The target was a UPF0033 domain-containing protein from Gammaproteobacteria, and the sequence used may represent a single domain of it. Its site was a largely helical surface with an adjoining loop, and the binder was a nanobody.

Target sequence: MSHQTLDMSGHNCPMPILKTKQALTAMNAKDTIEVICTDKGSTKDFIAFCNQTGNALISHSDQDNHFIFHIEKS

Starting nanobody: QVQLQESGGGLVQAGGSLRLSCAVSGSISSDATMDWYRQAPGKQRELVASLITPSFTYYADSVKGRFTITRDNAKNTVYLQMNSLKPEDTAVYYCHADSLISKTSVETEEYWGQGTQVTVSS

Co-folded model of the target and the binder:
């Protein structure tokens, strides 16, 4: 099982989702990724993305317009 | 070699509908993102709709609820159904694909179509 961090600070919707999808495609099941975003729509987007794709959104945080999503490949 | 060819553009009255098609020739990864962009005269090109995965789509706020992106895998074609068209939707519409180079890489290659003109009159 592996873990990686994807920094999407400064990128607008839907680029964080697109890059996360691309990273997940190259990952194995149970691998995890932490995605850092600054776009204010990110929480809604990542909740919808994980729900529709079946990847687990383990946790997320929102602090000073920095959003961090912890996702496990299913 | 992958090529994208748009069709279905034209002149339509406000409130009308059009369906754009993007025919994909060649072999593209099933994981590729398929998108529609548009560019009005004097404006920056903007993302309109994206089929990021088979189960997750994105729409720009200006078209949400009016436009629908779909894919027909049997025809290797992506569609943009445009309903309730407004003069503000007048633009050249481009099909775009963003595909991983390999299954073990996060590097991608982009493909663009030539564009199809949509003109919405009042």
């Amino acid at each position: 099982m592996s873990h990686q961090t994807l920094d999407m600070s400064g990128h607008n919707c839907p680029m964080p989702i697109l890059k996360t999808k691309q990273a997940l495609t190259a990952m194995n099941a149970k691998d995890t990724i932490e995605v850092i975003c600054t776009d204010k729509g990110s929480t809604k987007d990542f909740i919808a993305f994980c729900n529709q794709t079946g990847n687990a959104l383990i946790s997320h945080s929102d602090q000073d317009n920095h959003f961090i999503f912890h996702i496990e490949k299913s | 070699q992958v090529q994208l060819q748009e069709s279905g553009g034209g002149l339509v009255q406000a409130g009308g509908s059009l369906r754009l098609s993007c025919a994909v020739s060649g072999s593209i990864s099933s994981d590729a993102t398929m998108d529609w962009y548009r560019q009005a005269p004097g404006k920056q090109r903007e993302l309109v709709a994206s089929l990021i995965t088979p189960s997750f789509t994105y729409y720009a706020d200006s078209v949400k609820g009016r436009f629908t992106i779909t894919r027909d895998n049997a025809k290797n074609t992506v569609y943009l159904q445009m309903n309730s068209l407004k003069p503000e939707d007048t633009a050249v519409y481009y099909c775009h694909a963003d595909s991983l180079i390999s299954k073990t890489s996060v590097e991608t290659e982009e493909y663009w179509g030539q564009g199809t003109q949509v003109t919405v009159s009042s």

Numbering is sequential along each chain and follows no antibody scheme. All structures and effects on binding were computed, not measured, and reflect how a structure prediction model judged the interface.

In the starting model, the binder's CDR2 lay against target C13, P14, I17, K21, A48, F49, Q52 and T53. CDR1 met target L18, K21 and T25, CDR3 reached Q22 and T25, and framework L47 rested on P14. Each variant was built on, and compared with, the best design so far, initially this one.

The I52->A/Y58->P variant underperformed the start by a wide margin in silico. Binder I52 had lain against target I17 and K21, with a backbone hydrogen bond to K21, while Y58 covered target C13 and P14. No reliable pose emerged. Both replacements removed nonpolar bulk, and proline may also have distorted the strand.

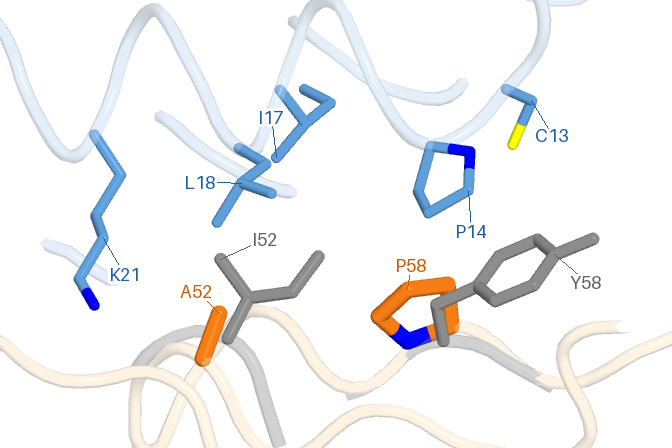
I52->A/Y58->P laid onto the earlier pose near target P14, I17 and K21, with old side chains gray, new ones orange and target residues blue. Each close-up shows one of several predicted models, with close polar atoms joined by dashes; the text counts only contacts that most of the models share.

D31->Y/T53->S/F56->K also greatly underperformed. Binder D31 had contacted target K21 and T25, binder T53 had met target K21 and T53, and F56 had sat against target I17, A48 and F49. The complex could not be modelled with confidence. A charged lysine on that hydrophobic patch was a plausible cause, though it was not tested alone.

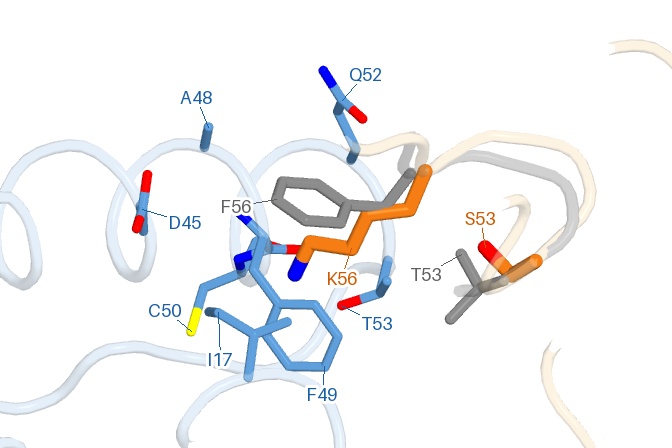
F56->K and T53->S laid onto the earlier pose beside target I17, A48, F49 and T53.

Marked underperformance followed D31->Y/F56->Q/L100->A, again without a dependable pose. Besides changing position 31, it exchanged the aromatic ring at 56 for a polar amide and shortened the CDR3 leucine that had rested on target Q22 and T25. Lost hydrophobic contact could have mattered at either place.

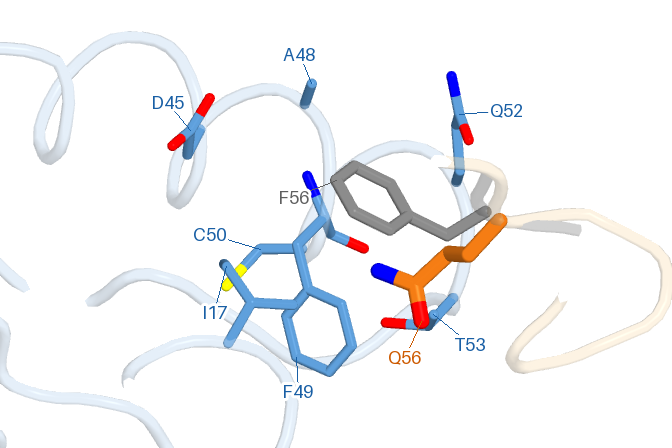
F56->Q laid onto the earlier pose beside target I17, A48 and F49.

D31->N/T33->S/Y58->D underperformed severely, and its placement was uncertain. Binder T33 had touched target L18 and hydrogen-bonded to K21; serine retained the hydroxyl but not the methyl group. The variant also removed a negative charge near target K21 and put one where tyrosine had covered C13 and P14.

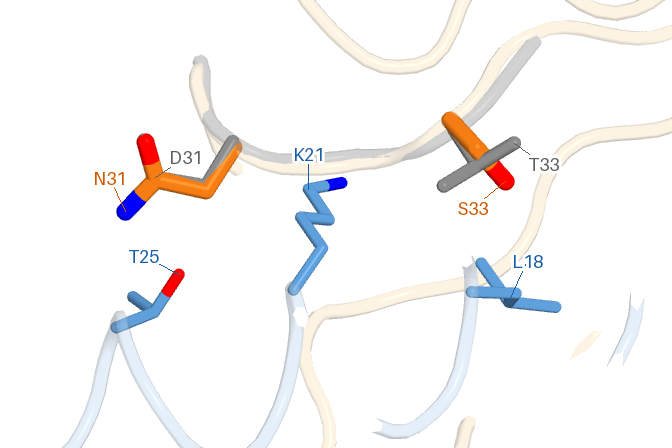
T33->S and D31->N laid onto the earlier pose near target L18, K21 and T25.

With T53->S/Y58->L/T108->P, the design again heavily underperformed the start. The binder residues replaced had contacted target K21 and T53, the C13/P14 loop, and Q22, respectively. Without a trustworthy pose, their contributions could not be separated.

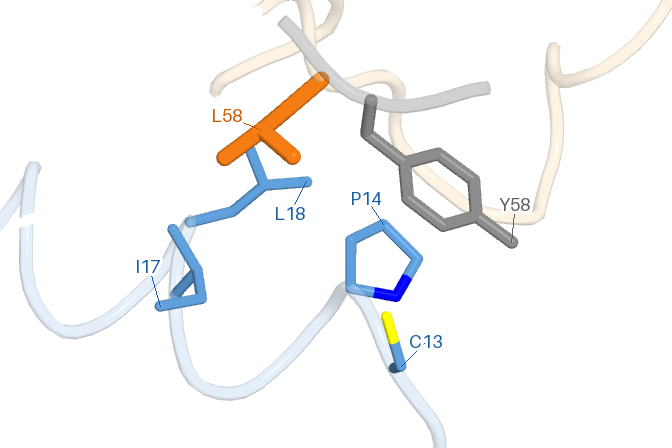
Y58->L beside target C13, P14, I17 and L18.

The T33->Q/S105->M variant underperformed in silico and yielded no convincing pose. Binder S105 had only grazed target A26, whereas T33 had engaged L18 and K21. The longer glutamine may have fitted poorly there, although an effect of the methionine could not be excluded.

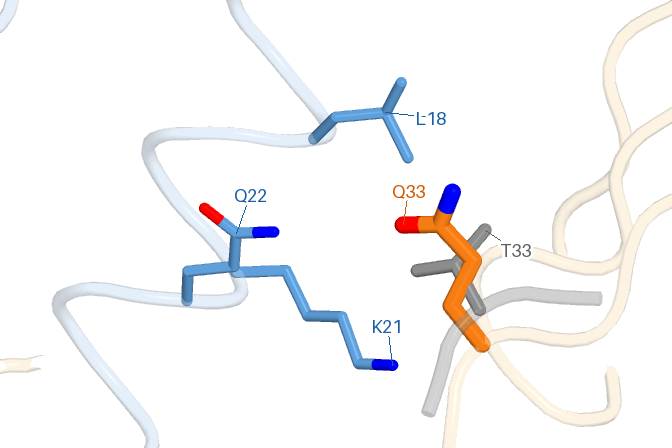
T33->Q near target L18, K21 and Q22.

S55->L/D98->E outperformed the start in silico and became the best design so far. In CDR2, S55 had hydrogen-bonded to the backbone of target Q52; L55 instead lay against Q52 and bonded to it through its own backbone. In CDR3, D98 had scarcely reached target L18 and Q22, while the longer E98 formed a salt bridge with K19. Either added nonpolar contact or longer reach could have helped.

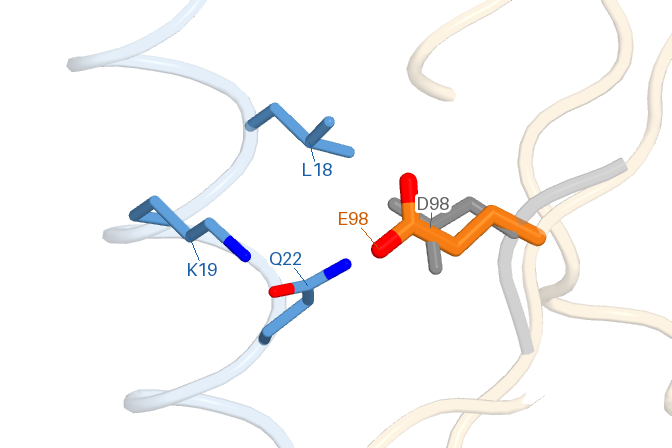
D98->E with target L18, K19 and Q22.

L100->H underperformed this new design. The leucine had rested on target T25, and histidine contacted both T25 and Q22, adding a hydrogen bond to the Q22 backbone. The extra contacts brought no benefit, perhaps because a polar ring suited this spot less well than an aliphatic side chain.

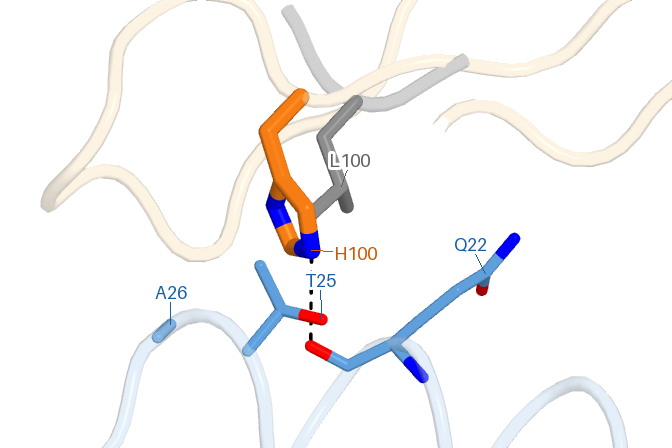
L100->H with target Q22, T25 and A26.

T53->D/F56->Y/T57->A outperformed the best design so far by a wide margin and was carried forward. Binder position 53 shifted its contact from target K21 to target T53, which L55 now also touched. Y56 stayed on target I17, A48 and F49 but gave up the contacts F56 had made with D45 and Q52. Position 57 had no persistent target contact before or after. The hydrogen bond from binder T33 to K21 and the salt bridge from E98 to K19 disappeared. CDR2 may have settled more favorably, but the contacts did not clearly explain the gain or single out a replacement.

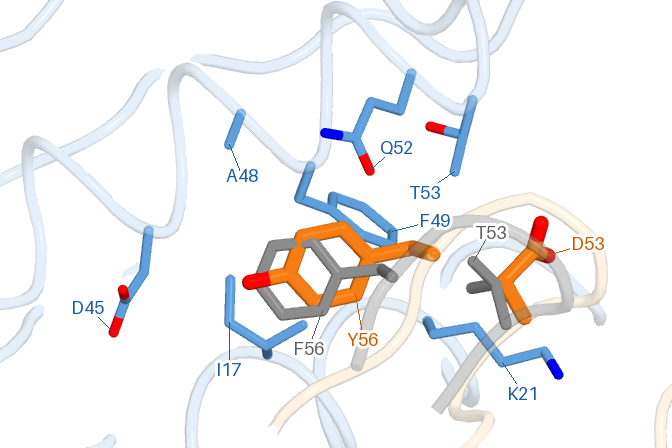
F56->Y and T53->D among target I17, K21, A48, F49 and T53.

D31->Y/T33->V/V106->H substantially underperformed. Y31 leaned on target T25 and lacked the backbone hydrogen bond from D31 to K21. V33 still touched target L18, and H106 lost the valine's faint contact with Q22 and A23. Binder D53 gained a salt bridge to K21, but I52 lost its backbone bond to K21 and its contact with L18, and E98 lost a hydrogen bond to Q22. The new charge pair apparently did not compensate for these losses.

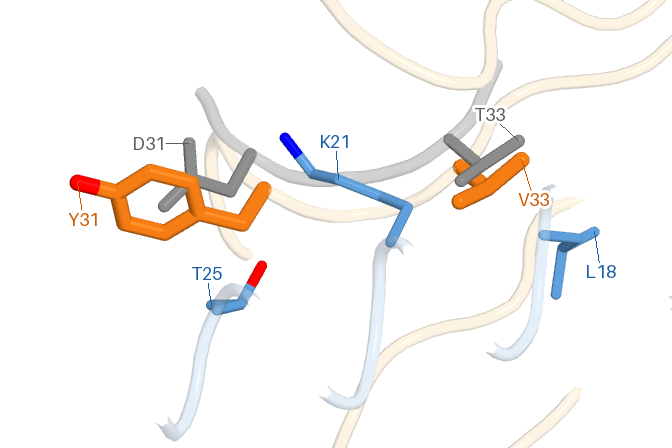
T33->V and D31->Y with target L18, K21 and T25.

On its own, Y58->E led to pronounced underperformance in silico. The tyrosine's contact with target C13 and P14 gave way to a salt bridge between glutamate and target K19, in a different binding pose. This suggested that the ring had helped to orient the nanobody.

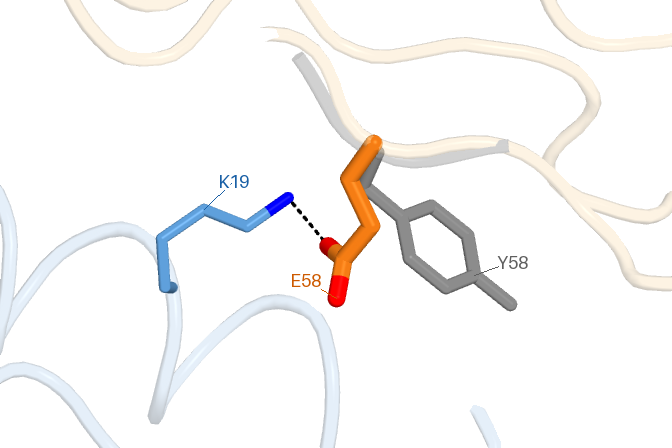
Y58->E near target K19, with the old binder laid onto the new pose.

The single replacement D53->S greatly underperformed. Serine hardly reached target T53, and binder L55 lost contact with it too, even as D31 regained target T25 and T33 regained its bond to K21. Aspartate may therefore have helped seat this CDR2 turn, through its size or its charge.

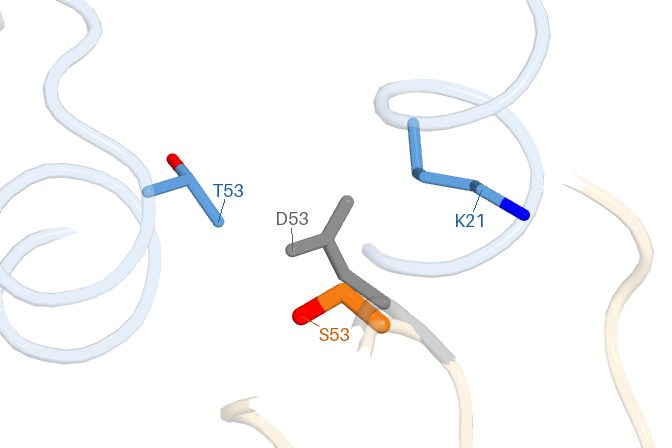
D53->S with target K21 and T53.

D31->W/Y56->L underperformed sharply and left the pose unresolved. Tryptophan added bulk where the binder's backbone had bonded to target K21. Leucine kept position 56 hydrophobic but removed the flat ring from target I17, A48 and F49. Either could have been responsible.

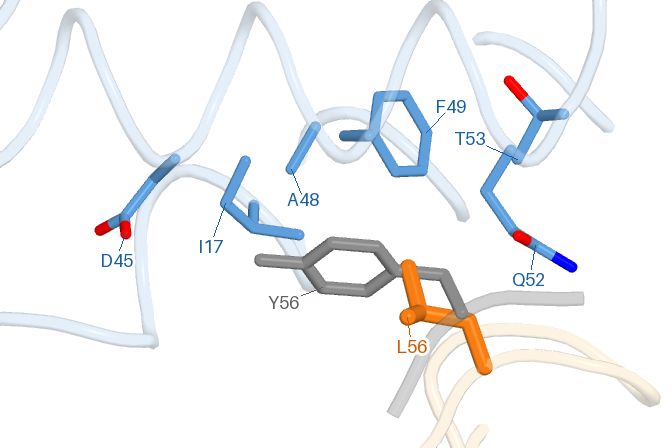
Y56->L beside target I17, A48 and F49.

D31->W/Y58->M/K103->F likewise underperformed by a large margin, with no credible pose. Binder K103 had only brushed target T25 and A26. The other replacements altered the residue bonded to K21 and put a flexible chain in place of the ring on C13 and P14, making them the likelier causes.

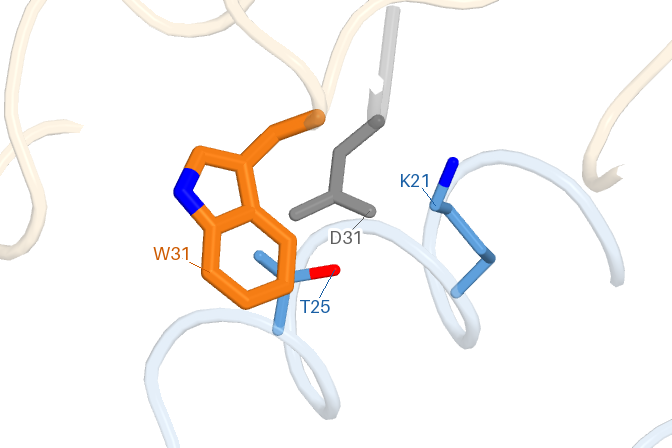
D31->W laid onto the earlier pose near target K21 and T25.

The I52->P/L55->E/E98->F variant strongly underperformed and could not be placed reliably. Binder I52 had spanned target P14, I17, L18 and K21, and proline would have changed both that fit and the backbone bonded to K21. Glutamate put a charge where L55 had met target T53, and phenylalanine could not reproduce the side-chain hydrogen bonding available to E98 at target Q22.

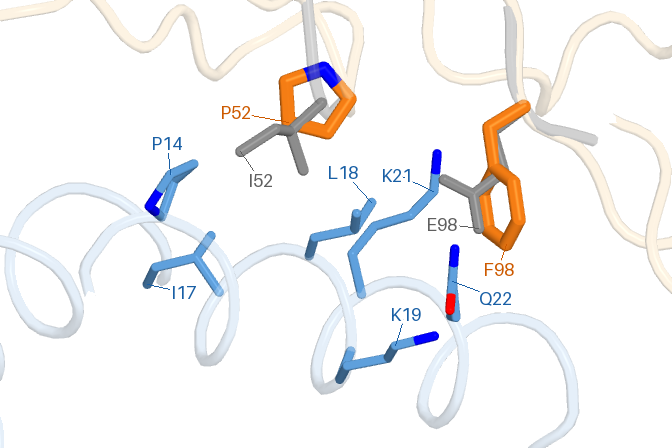
I52->P and E98->F laid onto the earlier pose near target I17, L18, K21 and Q22.

Y58->L alone was enough to cause severe underperformance, with no well-defined pose. Since leucine is nonpolar, hydrophobicity by itself seemed insufficient at target C13 and P14. The broad ring of tyrosine, a shape that stacks well on proline, was probably important.

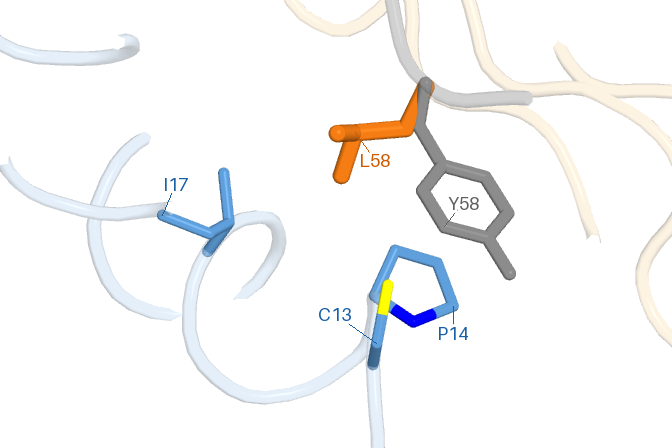
Y58->L beside target C13, P14 and I17.

T108->L underperformed considerably in silico. This CDR3 threonine had only skimmed target Q22, and leucine made fuller contact with it. The contacts did not account for the decline, though the threonine may have supported the loop's conformation.

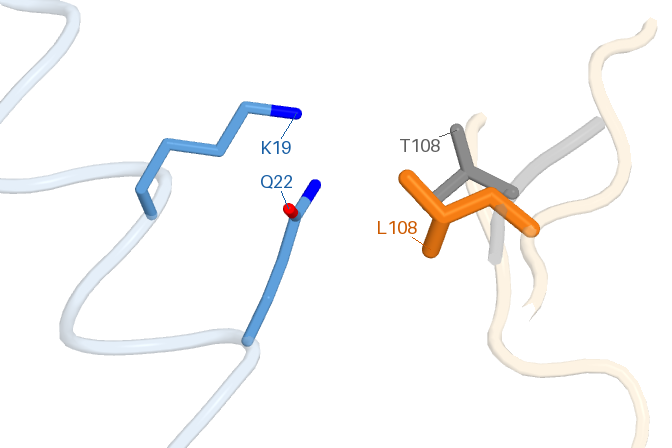
T108->L near target K19 and Q22.

A large underperformance accompanied L55->S/Y56->F/L100->A. S55 traded contact with target T53 for a hydrogen bond to the Q52 backbone. F56 remained on target I17, A48 and F49 and also touched Q52, while A100 no longer held contact with Q22 or T25. The two lost leucines offered a possible explanation, but none of the replacements was isolated.

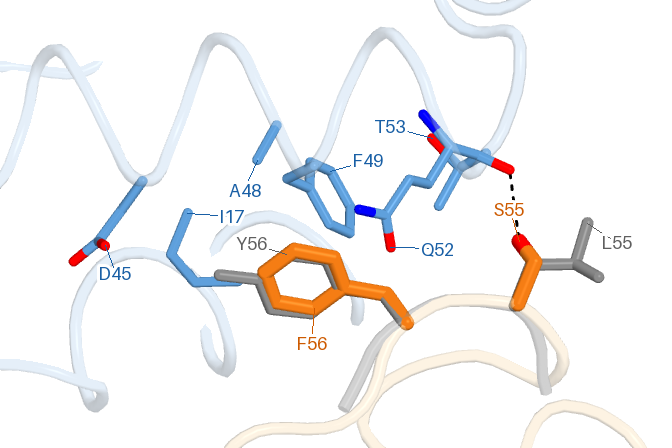
Y56->F and L55->S with target I17, F49, Q52 and T53.

S99->Q outperformed the best design so far in silico and was retained. Neither residue at this CDR3 position contacted the target consistently, but binder T108 now rested on target Q22. The benefit was presumably indirect, perhaps arising from the shape of the loop.

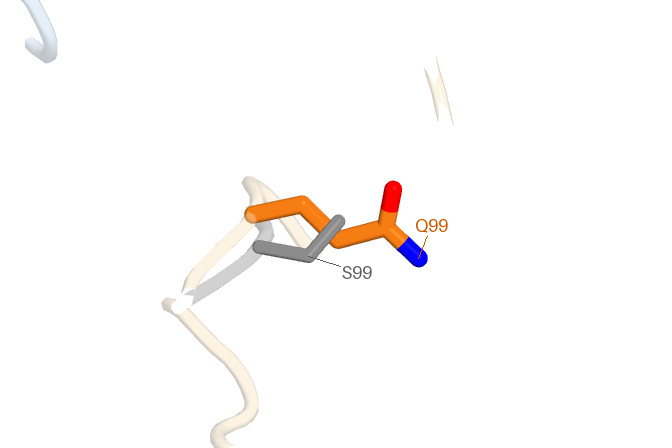
S99->Q, with no target residue close enough to be drawn.

The overall best design carried T53->D/S55->L/F56->Y/T57->A/D98->E/S99->Q. It far outperformed the start in silico, and its interface was predicted with confidence.

Final nanobody: QVQLQESGGGLVQAGGSLRLSCAVSGSISSDATMDWYRQAPGKQRELVASLIDPLYAYYADSVKGRFTITRDNAKNTVYLQMNSLKPEDTAVYYCHAEQLISKTSVETEEYWGQGTQVTVSS

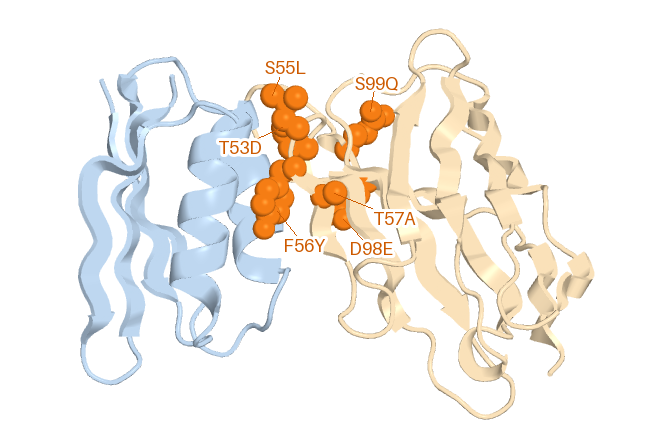
The whole final complex, with the target pale blue, the binder pale orange and side chains that differ from the start as orange spheres.

The predictions favored an interface centered on CDR2, with tyrosine at binder position 58 over target C13 and P14, an aromatic ring at 56 against I17, A48 and F49, and isoleucine at 52 across P14, I17, L18 and K21. At target T53, they favored aspartate at binder position 53, with leucine at 55 alongside. Binder D31 and T33 supplied hydrogen bonds to target K21, while E98, L100 and T108 met the Q22/T25 surface, supported perhaps by Q99. The evidence was most direct at 53, 58, 99, 100 and 108, where single replacements were tested.

The predictions disfavored leucine or glutamate at 58, serine at 53, histidine at 100 and leucine at 108. Nonaromatic residues at 56 and changes at 31, 33 or 52 also accompanied losses, although only in combination with other replacements. An added salt bridge or hydrogen bond did not reliably improve predicted binding, least of all when it came at the expense of the close fit of CDR2.